# Fitting a minibinder to an ArsR-family regulator

How can a small helical protein cover a surface that mixes greasy side chains with charged groups and exposed backbone? Burying nonpolar surface is generally favorable, while burying a polar group without a partner is costly. This site on an ArsR-family transcriptional regulator from Desulfovibrio poses that problem.

Target: MGMNSSYITALPDDWERVARVFSAMGDATRQRILLLFEPGESISLSSLVATVGLSRTAVSHHVNVLVRAGLLIPRRQGKEVLYRRDLPFALEMLDRVRDYALAELAAEQGERS

Starting binder: SFSKQFRYAIAGILIFEGQEEEKSEELDKSIEEKIEELKKEGDPESEAFASNLEELLERRRKR

Backbone model:
Amino acid sequence: MGMNSSYITALPDDWERVARVFSAMGDATRQRILLLFEPGESISLSSLVATVGLSRTAVSHHVNVLVRAGLLIPRRQGKEVLYRRDLPFALEMLDRVRDYALAELAAEQGERS
Amino acid sequence: SFSKQFRYAIAGILIFEGQEEEKSEELDKSIEEKIEELKKEGDPESEAFASNLEELLERRRKR
Repeated sequence: MGMNSSYITALPDDWERVARVFSAMGDATRQRILLLFEPGESISLSSLVATVGLSRTAVSHHVNVLVRAGLLIPRRQGKEVLYRRDLPFALEMLDRVRDYALAELAAEQGERS
Repeated sequence: SFSKQFRYAIAGILIFEGQEEEKSEELDKSIEEKIEELKKEGDPESEAFASNLEELLERRRKR
């Protein structure tokens, strides 16, 4: 990878993680799922399915997107998988997502004006 | 569109911040402003995001 070192060091080290968080947060259903979690709460997939009003396959898909983004952490308990929010990771990544989104919006507004 | 996706992601940030921040008039105002922004778009997708923020704000006001 022969590239300018100063240019590369200006990019986030975990850009793939930031992009996954951005994508995960930009969906209304996934935001609704996140709203179900009270502070410190772990919720089973079965409970999420019962509450969200979507098929198990659809809920599982959305939950997996949140897990891959690092916003939810699974752990096994008996026959069920429980999920909890990863708040320290989420808060760190949210600052980066906000900066990225605002920079892109500013660039688009500058192009149009 | 691209700019809508960025605005939707910002709404998601407010969901996370609003669930954790216990009391903040500044945060509540930011949530209210984002709801207004999303509703001005006039489309069903933006309304779904606004509805999530409305639910968040309702829960915050109950504490």

The structures and binding outcomes described here are all computed, not measured.

The binder's first helix places Phe6 against target Phe22 and Ala101, and Phe16 among target Met25, Leu34, Leu71 and their neighbors. Its third helix covers the target from Gly26 to Leu35. Each round edits the running best, initially the starting binder, and edits carry forward only where stated.

## Round 1

What happens when F16Y, F49I and E55D are made together?

Prediction: The variant is predicted to bind worse. Binder Tyr16 keeps most of the old ring's contacts, but Ile49 retains only Ala28 of the target's Gly26–Gln31 patch. The shorter binder Asp55 loses the salt bridge to target Arg32. These losses may outweigh a new bridge from binder Arg59 to target Glu38.

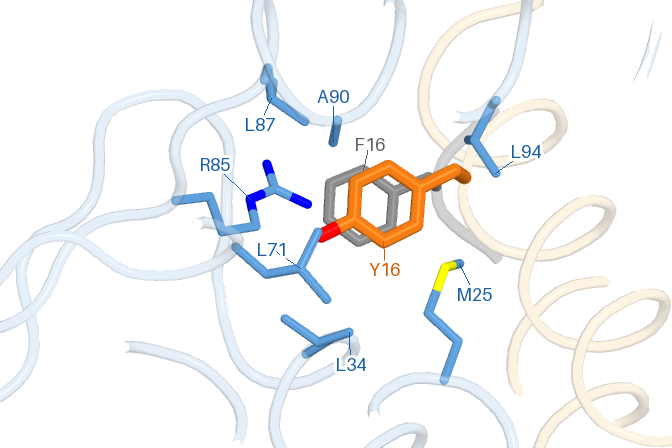
F16Y near target Met25, Leu71 and Leu94, with the old side chain gray, the new one orange and target residues blue. Throughout, dashed lines are the polar contacts of just the one model drawn; the discussion ignores those that don't recur across predictions.

## Round 2

How does the first helix respond to F6N, I13K and I15F?

Prediction: Predicted binding is far weaker, and the binder cannot be placed reliably. Its Phe6 and Ile13 normally cover target Phe22 and Leu94, nonpolar partners that probably suit an amide and a charge poorly. A ring at binder position 15 might also crowd target Gln31 and Leu35.

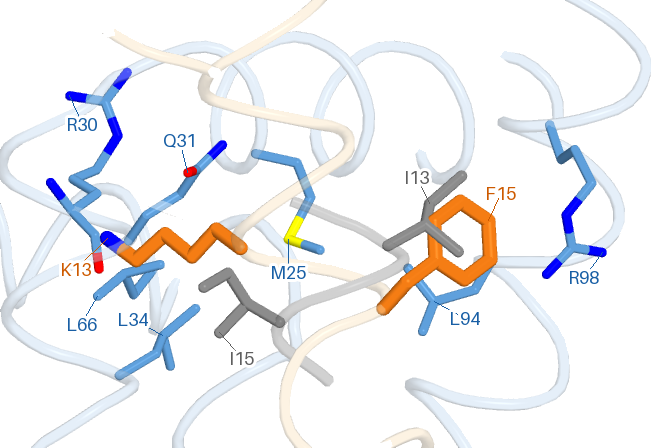
I15F and I13K laid onto the earlier design's pose, near target Met25, Gln31 and Leu94.

## Round 3

What follows from F2I, F6L and G12V?

Prediction: By the model, this design is far less likely to bind. Its docking is uncertain, so explanations are tentative. Binder Phe2 has no stable contact to lose, but leucine removes the ring facing target Phe22. Binder Gly12 just grazes target Met25 and Gln31, where valine may not fit.

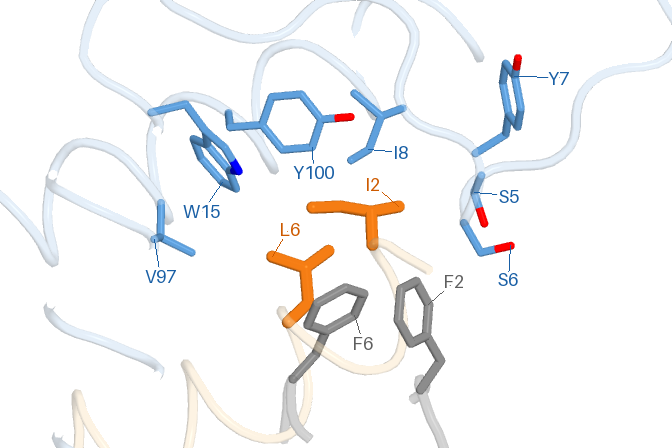
F6L and F2I, shown with target Tyr7, Trp15 and Tyr100.

## Round 4

What do E55I and R59K do in the third helix?

Prediction: Predicted binding is improved, and both edits enter the running best. Binder Ile55 trades a salt bridge with target Arg32 for nonpolar contact with target Leu35. Binder Lys59 keeps the hydrogen bond to that leucine's backbone and pairs with the target's acidic Glu38. Either edit could account for the gain.

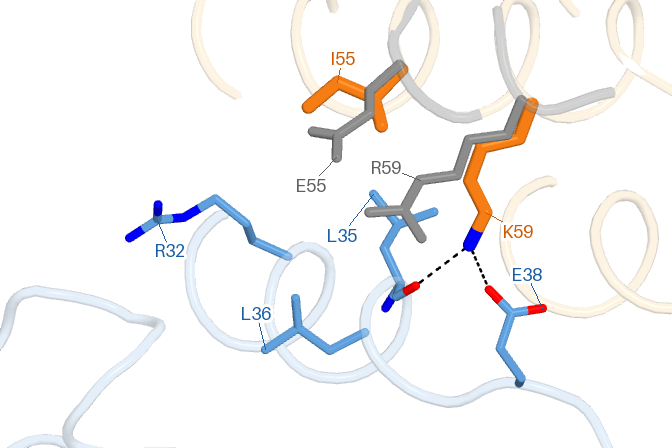
R59K and E55I beside target Arg32, Leu35 and Glu38.

## Round 5

How does a design with G12D and I13V fare?

Prediction: It scores far below the running best. Binder Asp12 meets target Met25 and hydrogen-bonds to Gln31, while the smaller Val13 leaves target Leu94 and Val97, keeping only Arg98. The binder shifts, and its Phe6 and Tyr8 lose contacts, suggesting that the new hydrogen bond cannot repay the disturbed fit.

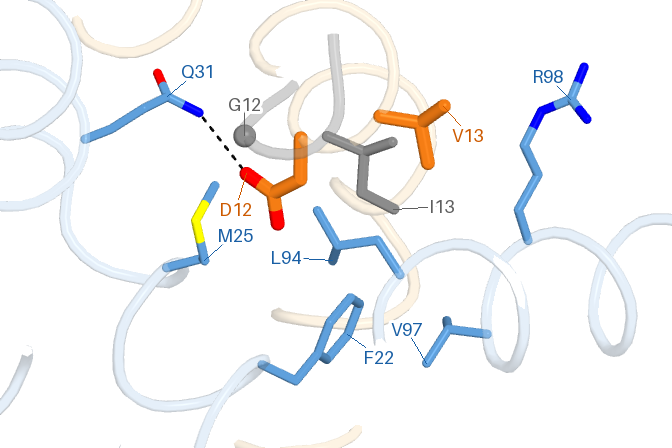
I13V and G12D with target Met25, Gln31, Leu94 and Arg98.

## Round 6

What is the effect of Y8R with I13L?

Prediction: The pair greatly reduces predicted binding. Binder Tyr8's backbone hydrogen bond with target Gln31 disappears, and arginine only skims the surface. Binder Leu13 still meets target Leu94 and Val97 but loses Arg98. Binder Phe6 and Ile10 also shed contacts, so the first helix may sit less snugly.

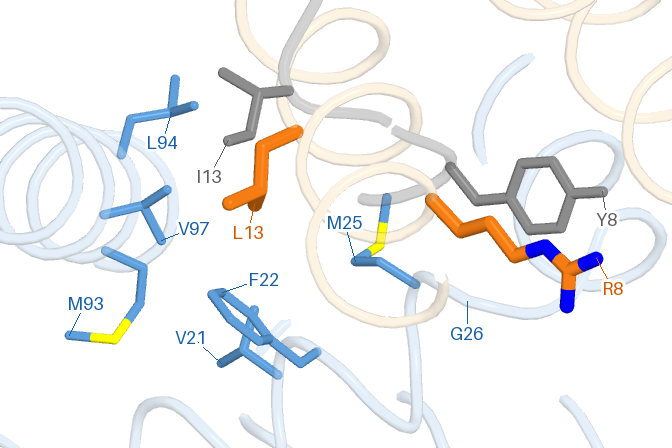
I13L and Y8R near target Met25, Gly26, Leu94 and Val97.

## Round 7

Where do Q5F and L56F leave the design?

Prediction: It is predicted to bind far worse, with no dependable arrangement of the complex. In the running best, binder Gln5 rests on target Phe22 and binder Leu56 on target Leu35. Both partners are nonpolar, so the rings' bulk is a likelier problem than their chemistry.

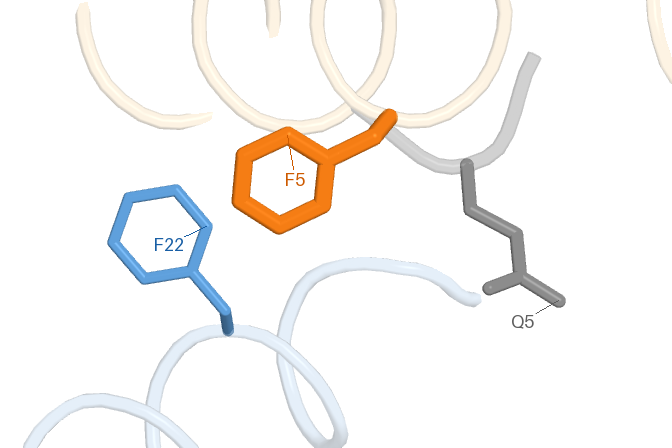
Q5F and target Phe22.

## Round 8

What comes of combining S3T and N52L?

Prediction: Modelled binding is far weaker, and the binder's position is unresolved. Its Ser3 is peripheral, whereas its Asn52 hydrogen-bonds to the backbone of target Ala28 and lies against Arg32 and Leu35. A leucine side chain cannot supply that bond, making N52L the likelier, though unproven, cause.

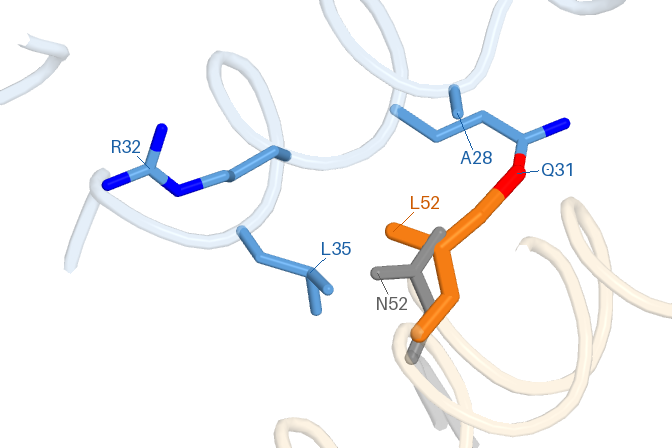
N52L with target Ala28, Gln31, Arg32 and Leu35.

## Round 9

How do F6M, A9L and Q19D compare with the running best?

Prediction: The variant scores below it. Binder Met6 loses the ring's broad contact with target Phe22 and the Tyr100–Leu105 stretch, while binder Leu9 meets Phe22 as alanine does. Binder Asp19 forms a salt bridge with target Arg85 but gives up hydrogen bonds to the backbone of target Leu34, Leu35 and Phe37. Either loss may contribute.

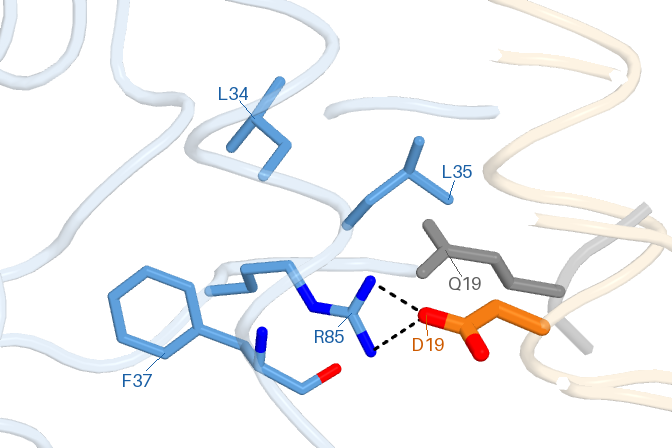
Q19D beside target Leu34, Leu35, Phe37 and Arg85.

## Round 10

What changes with Y8L and I13T?

Prediction: The design becomes far less likely to bind, by the model, and no trustworthy placement emerges. Threonine puts a small polar side chain where binder Ile13 covers target Leu94 and Val97, probably a poor match. Replacing binder Tyr8 may also disturb its backbone hydrogen bond with target Gln31.

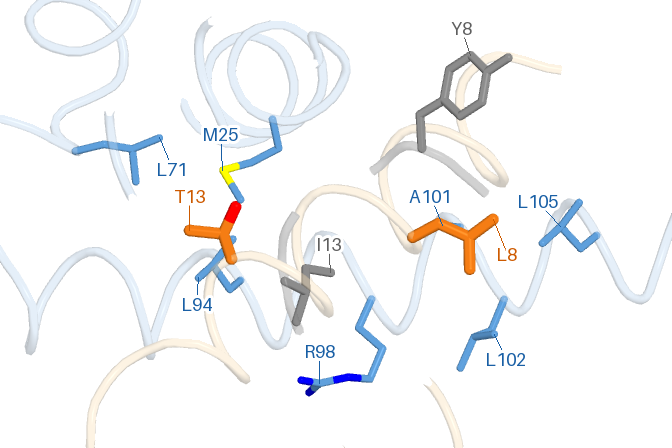
I13T and Y8L superimposed on the earlier design's pose, with target Met25, Leu94 and Arg98.

## Round 11

What results from F6Y, E17D and E20S?

Prediction: Predicted binding is sharply reduced. Shortening binder Glu17 and Glu20 removes their respective salt bridges to target Arg98 and Arg85. Binder Tyr6, although only a hydroxyl larger, keeps none of phenylalanine's stable contacts. The first helix seems to loosen at both ends.

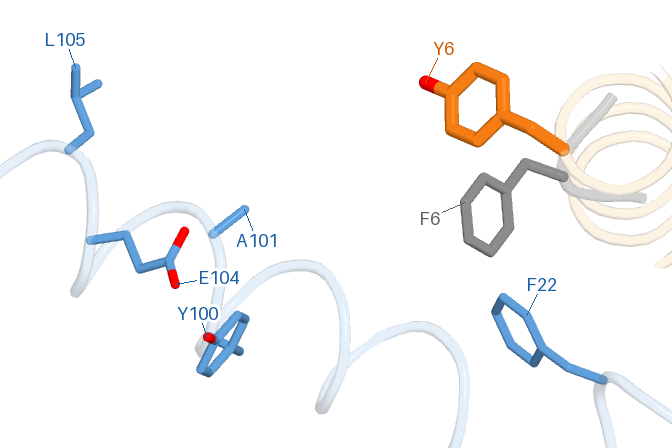
F6Y with target Phe22, Tyr100, Ala101 and Leu105.

## Round 12

How does the binder respond to Q19V and E21M?

Prediction: It is predicted to bind better and becomes the running best. Binder Val19 gives up glutamine's hydrogen bonds but lies against target Leu35 and Arg85, and binder Phe16 gains a backbone hydrogen bond with that arginine. Binder position 21, in a loop, has no lasting contact before or after, so contacts cannot explain any part it plays. Glutamine's polar network appears dispensable here.

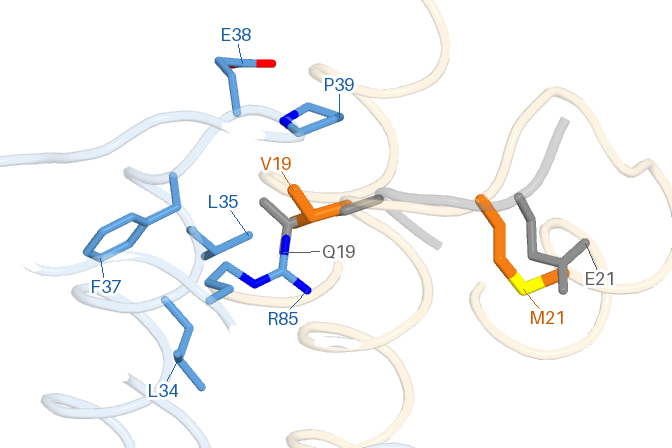
Q19V and E21M, shown with target Leu35, Phe37 and Arg85.

## Round 13

What happens with F16L, V19L and E20T?

Prediction: Predicted binding is stronger, and all three edits carry forward. Binder Leu16 has a smaller footprint than the ring, touching target Met25 and Leu71. Binder Leu19 moves to target Leu87, and binder Thr20 meets Leu87 and Leu91 without the old salt bridge to target Arg85.

The whole binder shifts: its Phe6 loses contacts, while its Ile13, Ile15 and Glu17 reach target Phe22, Met25 and Leu94, respectively. The gain may reflect this reseating on nonpolar surface more than any single edit.

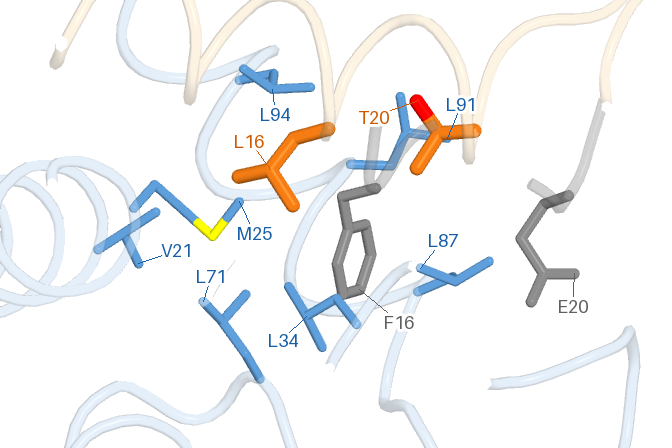
F16L and E20T among target Met25, Leu71, Leu87 and Leu91.

## Round 14

What do L16I and N52D bring?

Prediction: This variant scores far below the running best. Binder Ile16 exchanges target Leu71 for Ala90, Leu91 and Leu94. Binder Asp52 gains a salt bridge to target Arg32 but loses asparagine's hydrogen bonds, including the one to the target's Ala28 backbone. Aspartate lacks the amide's donor group, which may matter more than the added charge pair.

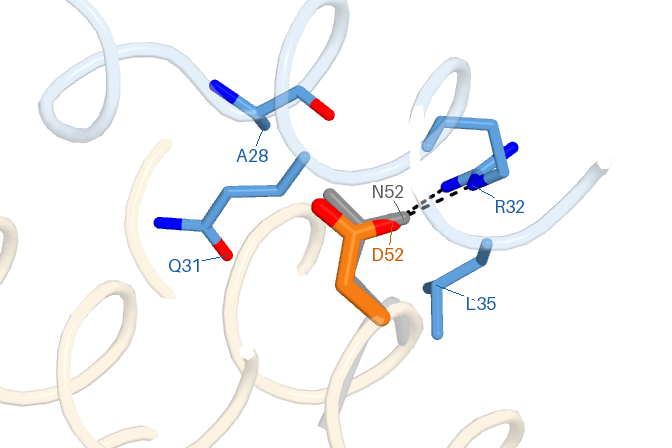
N52D beside target Ala28, Gln31, Arg32 and Leu35.

## Round 15

How does the pairing of E17M and F49I fare?

Prediction: Predicted binding is essentially unchanged, and neither edit is kept. Binder Met17 touches target Leu94 as glutamate does. Binder Ile49 holds target Ala28 and Gln31 but releases Gly26 and Asp27. Binder Tyr8 picks up target Gly26, one of several gains and losses that may cancel.

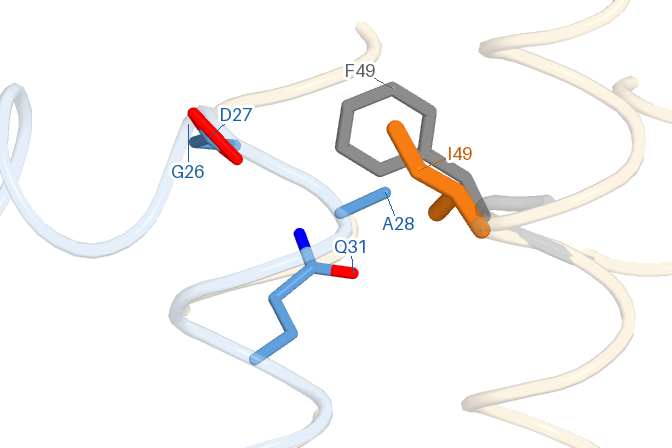
F49I with target Gly26, Asp27, Ala28 and Gln31.

## Round 16

What is the effect of A48G and L56I?

Prediction: The design is predicted to bind worse. Contacts hardly explain this: binder position 48 still only brushes target Ala28, and position 56 still meets target Leu35. Glycine and isoleucine favor helices less than the residues they replace, so the third helix may be less stable.

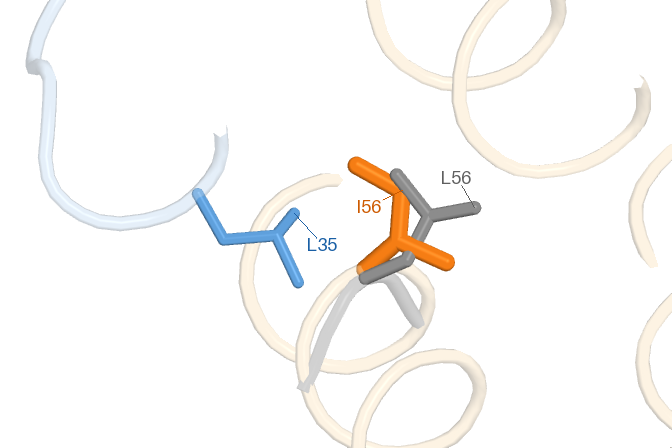
L56I against target Leu35.

## Round 17

What follows from G12F, L16F and N52I?

Prediction: Expected binding is far weaker, with no reliable docking. Binder position 12 gains a large ring close to target Met25 and Gln31, and position 16 regains its ring near target Met25 and Leu71. Crowding is plausible, as is a cost from binder Ile52's inability to make asparagine's hydrogen bonds.

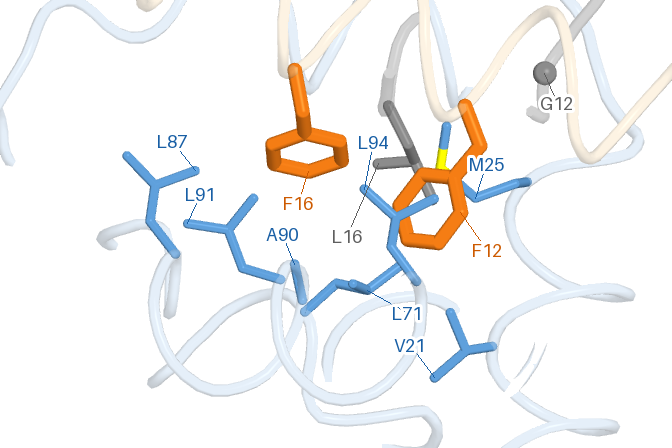
L16F and G12F with target Met25, Leu71 and Leu94.

## Round 18

Where do A9L and E17M leave the binder?

Prediction: It scores about level with the running best, which stays in place. Binder Leu9 reaches target Phe22, and binder Met17 keeps the contact with target Leu94. The added packing may be offset as binder Ile13 leaves target Leu94 and binder Leu16 leaves target Leu71.

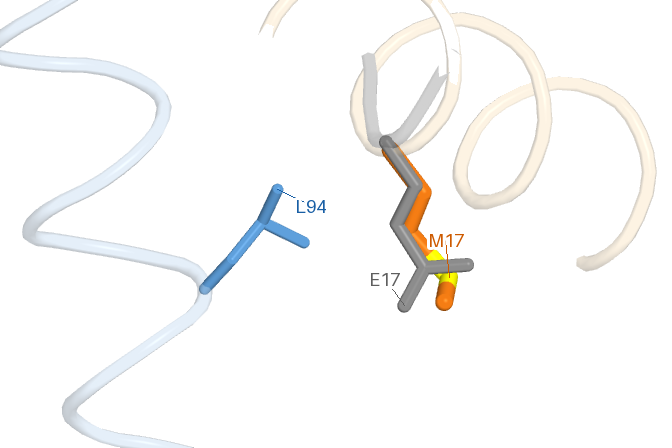
E17M next to target Leu94.

## What the target asks of a binder

The overall best comes from round 13. It carries F16L, Q19L, E20T, E21M, E55I and R59K and is predicted to bind far better than the start, with a confidently modelled interface.

Final binder: SFSKQFRYAIAGILILEGLTMEKSEELDKSIEEKIEELKKEGDPESEAFASNLEILLEKRRKR

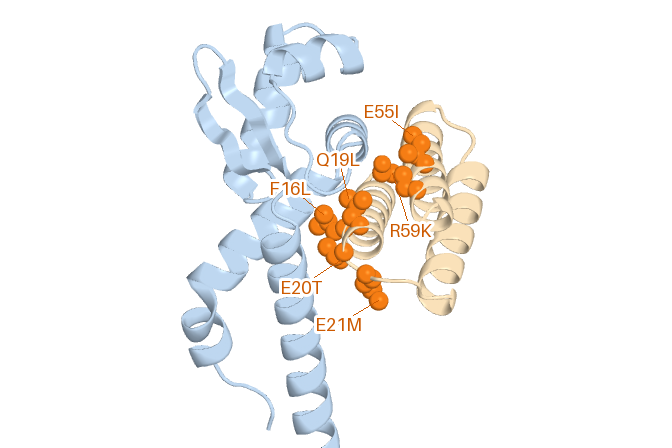
The final complex, with the target pale blue, the binder pale orange and side chains that differ from the start as orange spheres.

On the binder's first helix, the predictions favor medium-sized aliphatic side chains. Ile13, Ile15, Leu16 and Leu19, helped by Thr20, cover the target's nonpolar surface around Phe22, Met25, Leu71, Leu87 and Leu94. Binder position 17 appears to accept glutamate or methionine.

On the third helix, they favor the amide of Asn52 for hydrogen bonding to target Ala28, Ile55 and Leu56 around target Leu35, and Lys59 opposite target Glu38. Binder Phe49 covers the patch around target Gly26, though isoleucine is tolerated in one combination.

The predictions argue against replacing binder Gly12 or Asn52, making position 13 polar, or putting a ring at position 56. Because these edits always come with others, each caution remains an inference.